# Design review: a minibinder against prefoldin subunit 1

The starting design is a 76-residue helical minibinder that lays its first and third helices against prefoldin subunit 1, part of a molecular chaperone. All structures and binding effects described here are computed, not observed.

Target sequence: MSISNEALHKLAREIETQAVAAQQQIGLARTQMAAKQREQRLVSLTLSELASLPEEAVVYEGVGKMFASLPLPVLRRKLEGQTQDLDSDVDKLNQRLLYLETTHKNSREHIEQMLRSR

Starting binder sequence: SEEIIIEIIETLYNLLKDPDMPFAEQKSILEKQLGILEEELKKETDPELREIAETLISAVYIMKDLVKMREAIANQ

The two are predicted to dock like this:
Amino acid sequence: MSISNEALHKLAREIETQAVAAQQQIGLARTQMAAKQREQRLVSLTLSELASLPEEAVVYEGVGKMFASLPLPVLRRKLEGQTQDLDSDVDKLNQRLLYLETTHKNSREHIEQMLRSR
Amino acid sequence: SEEIIIEIIETLYNLLKDPDMPFAEQKSILEKQLGILEEELKKETDPELREIAETLISAVYIMKDLVKMREAIANQ
């Protein structure tokens, strides 16, 4: 009886520790995504300024130490695709983390209530 | 039986503490423990042990969701 209660408390504590670690990893991913979203805003402003150019206009993109020319539609699609994929992934992870944190807290509270009632 | 419940608790704890266990193995272990717990509830008559088993079932579902989240983070 007392061994089972001690083991349950240890298990609940470790589950909570794992949930906190996952939340921290999501926070890091959000920071990285925020940097990408700033780039998206800059690209959006750039594309707005380029909207008056002929379709055949040549634009240059920084590639490391060099510049490479790209057709405007290709550059726009590339950047929009990159950002959309990252936004989708972050949204999915955020929703799952919030669900797990809530469910974990409720389960830990239940385990602790059982331990107190011994 | 109390021995079976203690073994389940130890199995779940060791799963959480093993940093190198593949996610597929973690999922398999969790499904197995859930099955054992469900069968134990059919047989167990001690109200205290039944309550512990029900709590462990809830914990297994939480751990299954944690494994899914950790897997999604790793594939990011």

On binder helix 1, Ile9, Leu12, Tyr13 and Leu16 follow the target's N-terminal helix from Ala7 to Gln18, and Lys17 forms a salt bridge with target Glu14. Binder helix 3 touches both that helix and the target's C-terminal helix, running from target Leu8 and Met114 at one end to Ile26 and Leu100 at the other.

Each design is made from, and compared with, the best one so far, called the reference. Mutations always refer to the binder.

## L56M/I73F

L56M/I73F has the advantage over the starting design in predicted binding. Near the end of helix 3, binder Ile73 touches target Gln25, whereas Phe73 also reaches Ile26 and Leu100, a hydrophobic patch that plausibly suits a broad ring. Binder position 56 stays peripheral: leucine grazes target Leu8 and Leu11, methionine only Leu8. The pose also shifts, rearranging contacts along helix 3, so neither mutation can take sole credit. Both are carried forward.

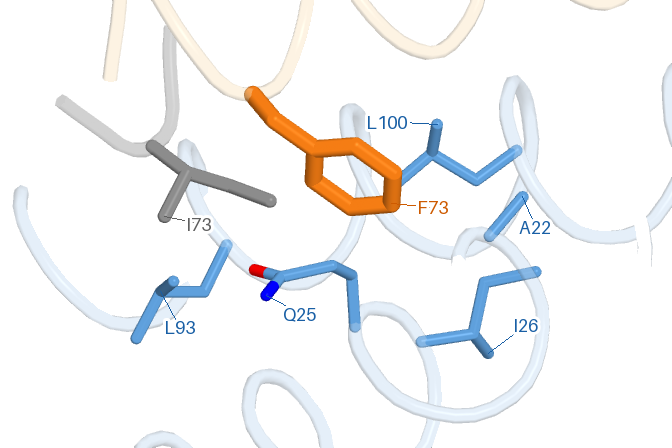
I73F near target Gln25, Ile26 and Leu100, with the old side chain gray, the new one orange and target residues blue. Dashes in these pictures mark polar contacts in a single prediction; the text goes by what most predictions agree on, which may be fewer bonds.

## I62V

I62V is predicted to strengthen the interaction. In the middle of helix 3, isoleucine contacts target His110, Ile111 and Met114. Valine keeps His110 and Ile111 and trades Met114 for Ile15, while binder Thr55 gains a hydrogen bond to target Ser117. Removing a methylene may let the helix settle more closely between the target helices. The reference now includes Val62.

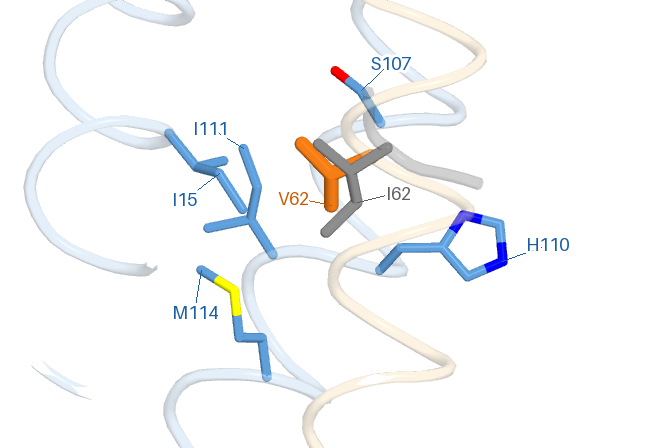
I62V with target Ile15, His110, Ile111 and Met114.

## A72Y

If A72Y is applied, binding is expected to go down. Late in helix 3, alanine rests against target Tyr99; tyrosine meets Arg96 and Leu100 instead. At the far end of the interface, binder Glu2 and Ile6 lose target Ser4, and binder Glu48 loses its hydrogen bond to target Ser2. The ring may be too bulky to fit without disturbing the binder's seating. Ala72 stays.

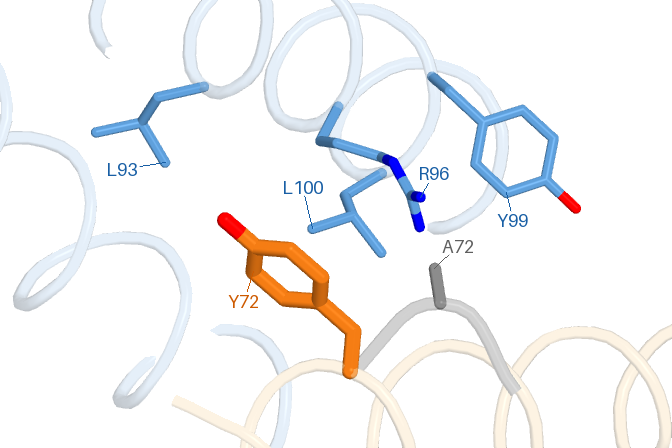
A72Y with target Arg96, Tyr99 and Leu100.

## E2K

Following E2K, predicted binding is reduced. At the start of helix 1, glutamate hydrogen-bonds to target Ser4. Lysine instead bonds to Asn5 and the backbone of Ile3, and touches Leu8. The pose shifts, costing binder Glu48 its bond to target Ser2 and binder Ile52 its contact with Ser4. The new interactions apparently do not make up for the old arrangement, and Glu2 is retained.

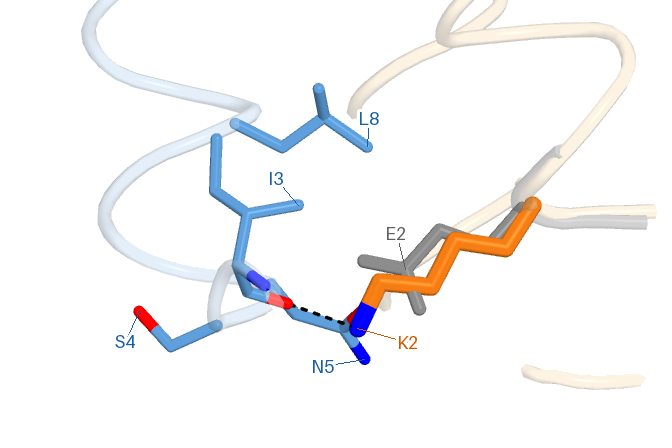
E2K near target Ile3, Ser4, Asn5 and Leu8, with the old binder laid onto the new pose.

## L16E

Given L16E, modelled binding drops sharply. Late in helix 1, leucine lies against target Glu14, Ile15 and Gln18, with a backbone hydrogen bond to Gln18. With glutamate, the binder adopts a different pose in which the new residue forms a salt bridge with target Arg108. A carboxylate is probably ill suited to covering Ile15, especially beside acidic Glu14. The mutation is discarded.

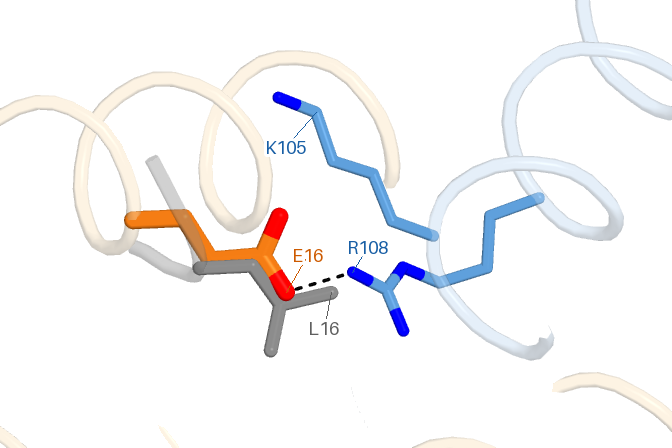
L16E near target Lys105 and Arg108, with the old binder laid onto the new pose.

## L16R

The L16R variant is predicted to bind far more weakly than the reference. Arginine could in principle pair with target Glu14, yet the binder can no longer be placed reliably. Since both charges fail here, the likely requirement is leucine's nonpolar cover over target Ile15. Leu16 remains.

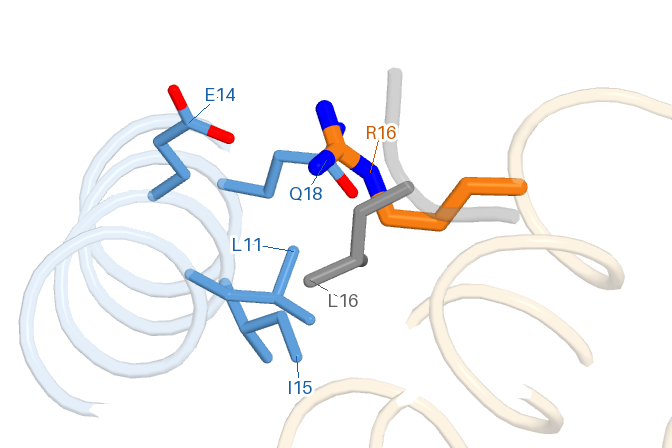
L16R with target Leu11, Glu14, Ile15 and Gln18.

## M63Q

M63Q against the reference gives the reference a large advantage in predicted binding. Binder Met63 contacts target Ile15 from helix 3, and with glutamine no trustworthy complex emerges. The side chains are similar in size, which points to polarity: an amide is costly to bury against a hydrocarbon. Met63 is kept.

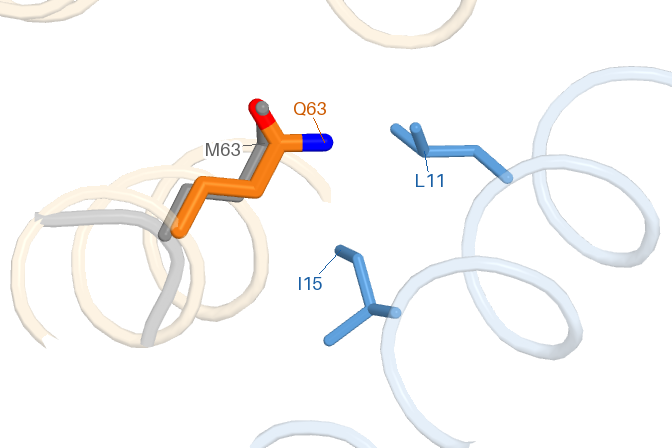
M63Q near target Leu11 and Ile15, with the variant laid onto the earlier design's pose.

## A59F/K68I

A59F/K68I greatly weakens the predicted interaction. In the reference's helix 3, Ala59 sits against target Met114, and Lys68 lies along Tyr99 and Thr103. The variant has no dependable pose. A ring may overcrowd the space that alanine occupies, but the lysine replacement could also contribute. Neither mutation is adopted.

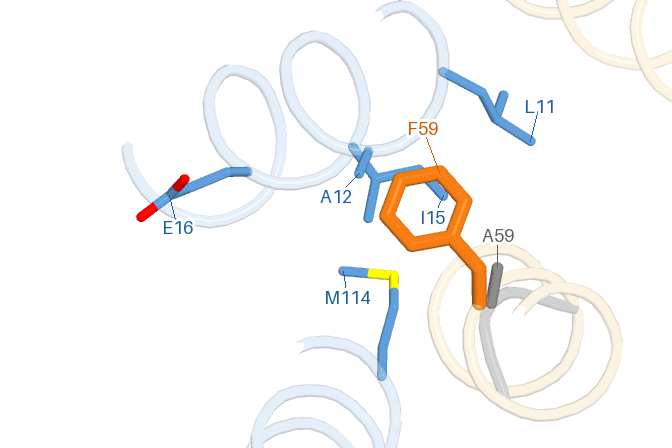
A59F near target Leu11, Ile15 and Met114, with the variant laid onto the earlier design's pose.

## R70K

With R70K applied, binding is expected to go up. Arginine at this helix 3 position only brushes target Gln18, whereas lysine hydrogen-bonds to it. The positive charge is preserved, so the gain probably comes from the shorter side chain placing its donor better. Lys70 joins the reference.

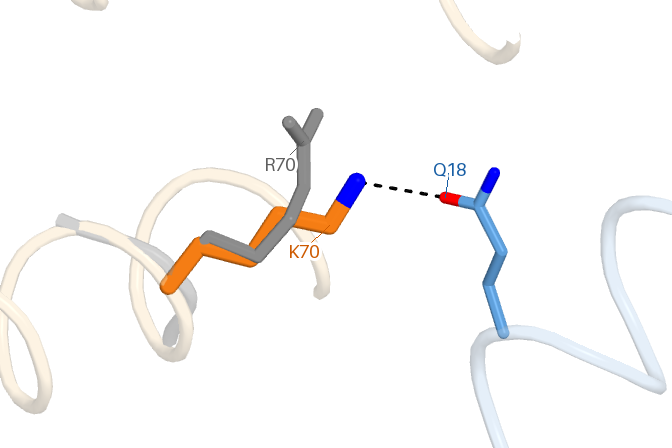
R70K with target Gln18.

## E2Q/A72L

Following E2Q/A72L, computed binding is much reduced. Gln2 loses glutamate's hydrogen bond to target Ser4 and only skims Met1 and Ser4. Leu72 touches target Tyr99 and Leu100, as alanine does in the current reference. Between these sites, binder Ser58 and Ala59 lose target Met114, and binder Asp65 loses its bond to the backbone of target Ser107. This design alone cannot apportion the damage, and both mutations are dropped.

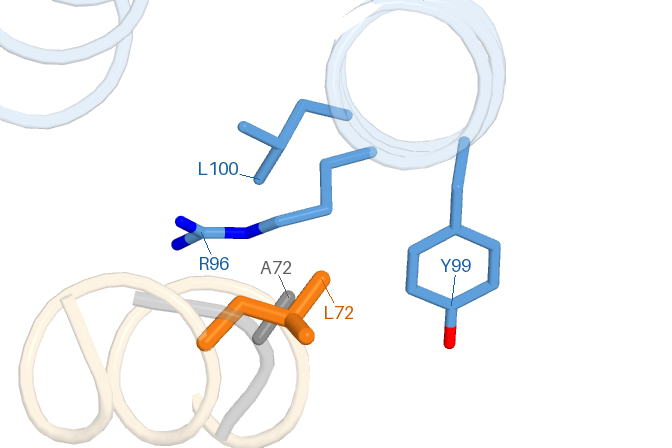
A72L with target Arg96, Tyr99 and Leu100.

## A59I

Given A59I, predicted binding falls steeply. Isoleucine reaches target Leu11 and Ile15 but gives up alanine's contact with Met114. Its neighbors also lose ground: binder Ser58, Tyr61 and Val62 part from target Met114, His110 and Ile15, respectively. The larger side chain seems to wedge helix 3 away, consistent with possible crowding in A59F/K68I. Ala59 stays.

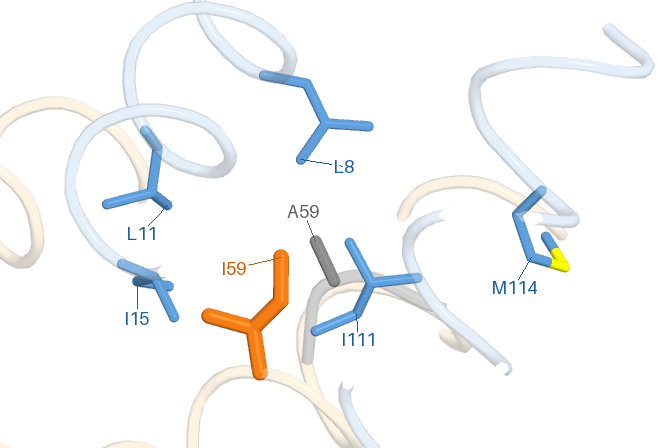
A59I with target Leu11, Ile15 and Met114.

## L12K

The L12K variant's modelled binding is far weaker than the reference's. Binder Leu12, on helix 1, meets target Leu11, and with lysine the complex cannot be predicted with confidence. A charge is probably hard to accommodate in this leucine-to-leucine contact. The reference keeps Leu12.

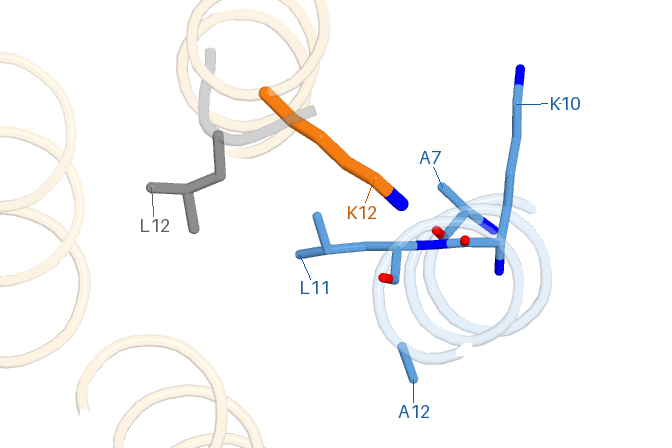
L12K near target Ala7, Lys10 and Leu11, with the variant laid onto the earlier design's pose.

## A72L

Between A72L and the reference, predicted binding favors the reference. Leucine adds target Arg96 to alanine's contacts with Tyr99 and Leu100, but binder Lys68 loses target Thr103 and binder Phe73 loses target Ile26. Like tyrosine, leucine may take up too much room, and it is not retained. The loss is smaller than with E2Q/A72L, suggesting that E2Q carries a cost of its own.

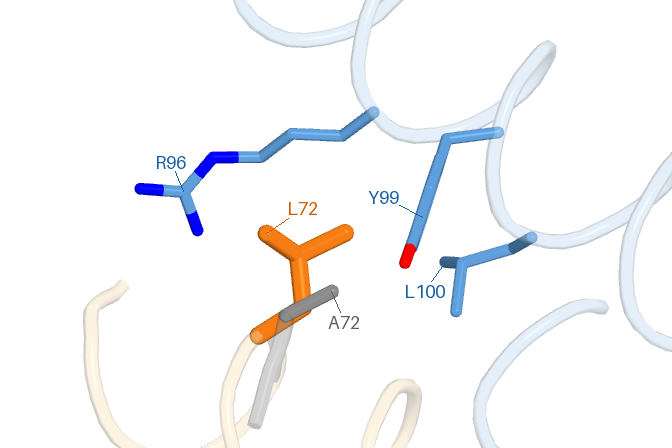
A72L with target Arg96, Tyr99 and Leu100.

## L16F

L16F is predicted to weaken the interaction. The ring keeps leucine's contacts with target Glu14, Ile15 and Gln18 and adds Leu11, while binder Ala72 and Asn75 gain backbone hydrogen bonds to target Arg96. However, position 16 loses its backbone bond to Gln18, binder Lys17 loses its salt bridge with Glu14, and binder Ala59 leaves Met114. A nonpolar replacement does less harm than a charged one, but leucine's shape appears to matter too. Leu16 is kept.

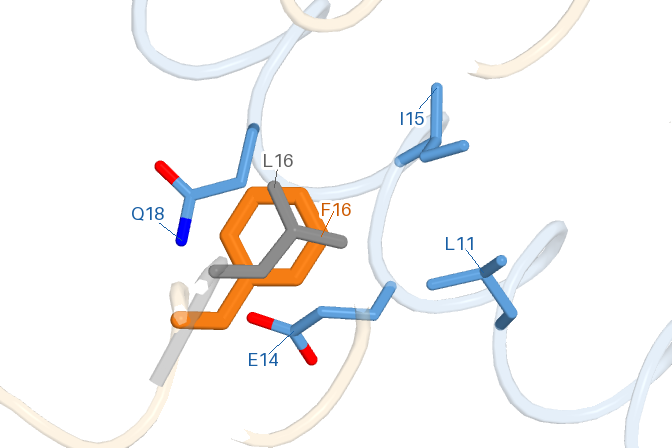
L16F with target Leu11, Glu14, Ile15 and Gln18.

## F73N

If F73N is applied, binding is expected to fall a long way. Phenylalanine spans target Ala22, Gln25, Ile26 and Leu100; asparagine reaches only Gln25. Further along helix 3, binder Ser58, Asp65 and Lys68 lose interactions with target Met114, Ser107 and Thr103, respectively. The ring probably anchors this end of the helix in a way that a short, polar side chain cannot. Phe73 remains.

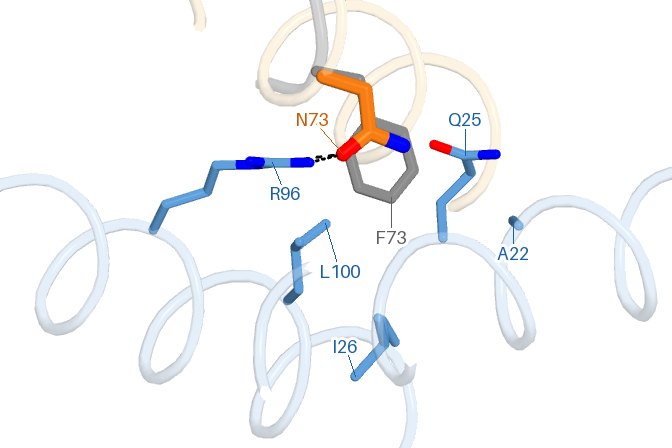
F73N with target Ala22, Gln25, Ile26 and Leu100.

## A72V

Following A72V, predicted binding is enhanced. Valine keeps alanine's contacts with target Tyr99 and Leu100 and adds Arg96. Leucine reaches the same residues, so the difference seems to lie in fit: compact valine adds surface without the losses elsewhere that accompany leucine and tyrosine. Val72 enters the reference.

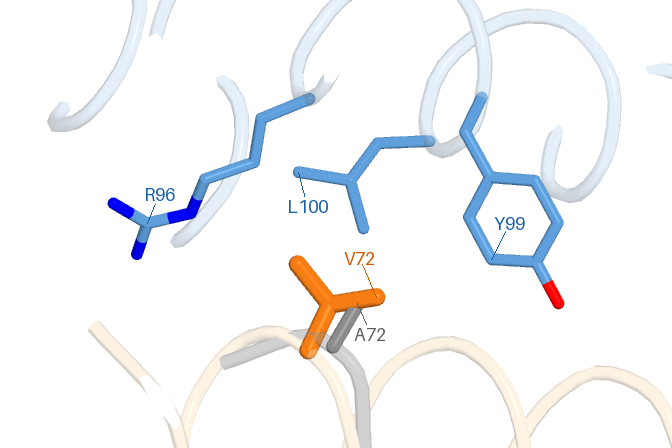
A72V with target Arg96, Tyr99 and Leu100.

## E51D

Given E51D, computed binding stays about level. Early in helix 3, glutamate touches target Ser117 and forms a salt bridge with Arg118, whereas the shorter aspartate only just reaches Arg118. An ion pair at the target's very end may be too exposed to water to contribute much. The reference keeps Glu51.

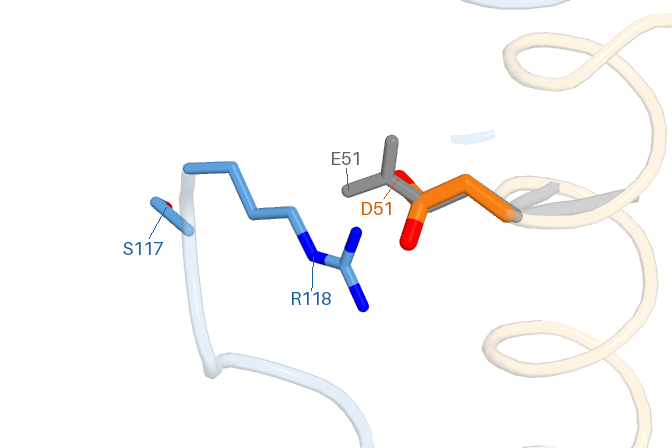
E51D with target Ser117 and Arg118.

## M69L

The M69L variant is expected to bind much more weakly than the reference. From helix 3, methionine bridges both target helices, touching Ala22, Leu100, Thr103 and His104. Leucine retains only Leu100 and Thr103, while binder Phe73 loses target Ile26 and binder Ser58 loses target Gln113. Both side chains are hydrophobic, so methionine's reach and flexibility are the likely distinction. Met69 stays.

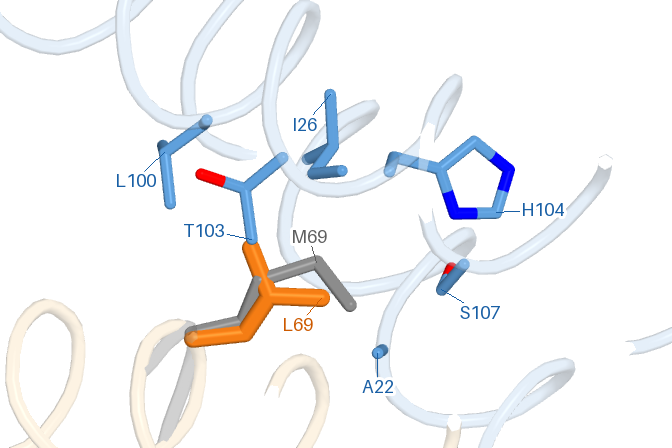
M69L with target Ala22, Leu100, Thr103 and His104.

## T55A

T55A against the reference is roughly a tie in predicted binding. Alanine preserves this helix 3 position's contacts with target Leu8 and Met114 but lacks threonine's hydrogen bond to Ser117. That bond appears dispensable, so it is unlikely to be the main explanation for the earlier I62V gain. Thr55 is retained.

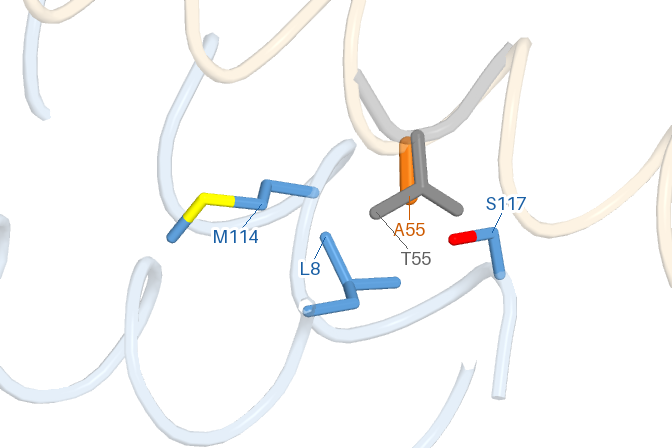
T55A with target Leu8, Met114 and Ser117.

## The resulting design

The best design carries L56M/I62V/R70K/A72V/I73F. Its interface is modelled with confidence, and its predicted binding is far better than that of the starting design.

Final binder sequence: SEEIIIEIIETLYNLLKDPDMPFAEQKSILEKQLGILEEELKKETDPELREIAETMISAVYVMKDLVKMKEVFANQ

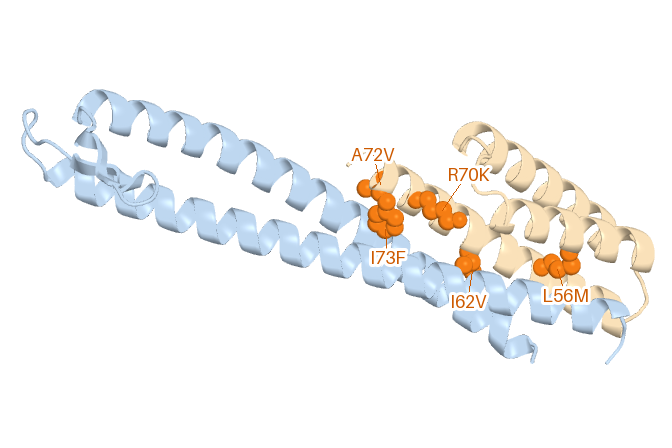
The whole final complex, with the target pale blue, the binder pale orange and side chains that differ from the start as orange spheres.

## What this target wants

The predictions favor nonpolar cover over target Leu11 and Ile15, supplied by binder Leu12, Leu16 and Met63. Where target Ala22, Ile26 and Leu100 come together, they favor a long, flexible methionine at binder position 69 and a large hydrophobic side chain, here phenylalanine, at 73. Elsewhere on helix 3, compact residues fare best: alanine at 59 against target Met114, valine at 62 between target Ile15 and Ile111, and valine at 72 beside target Tyr99.

Among the binder's polar residues, the models prefer Lys70 for target Gln18 and Glu2 for target Ser4. The salt bridge from binder position 51 and the hydrogen bond from 55 each appear expendable.

The predictions argue against charges at binder positions 12 and 16, amides at 63 and 73, leucine at 69, and anything bulkier than the favored residues at 16, 59 and 72. A larger side chain often gains a local contact here while costing others along the helices, so each mutation is best judged across the whole interface.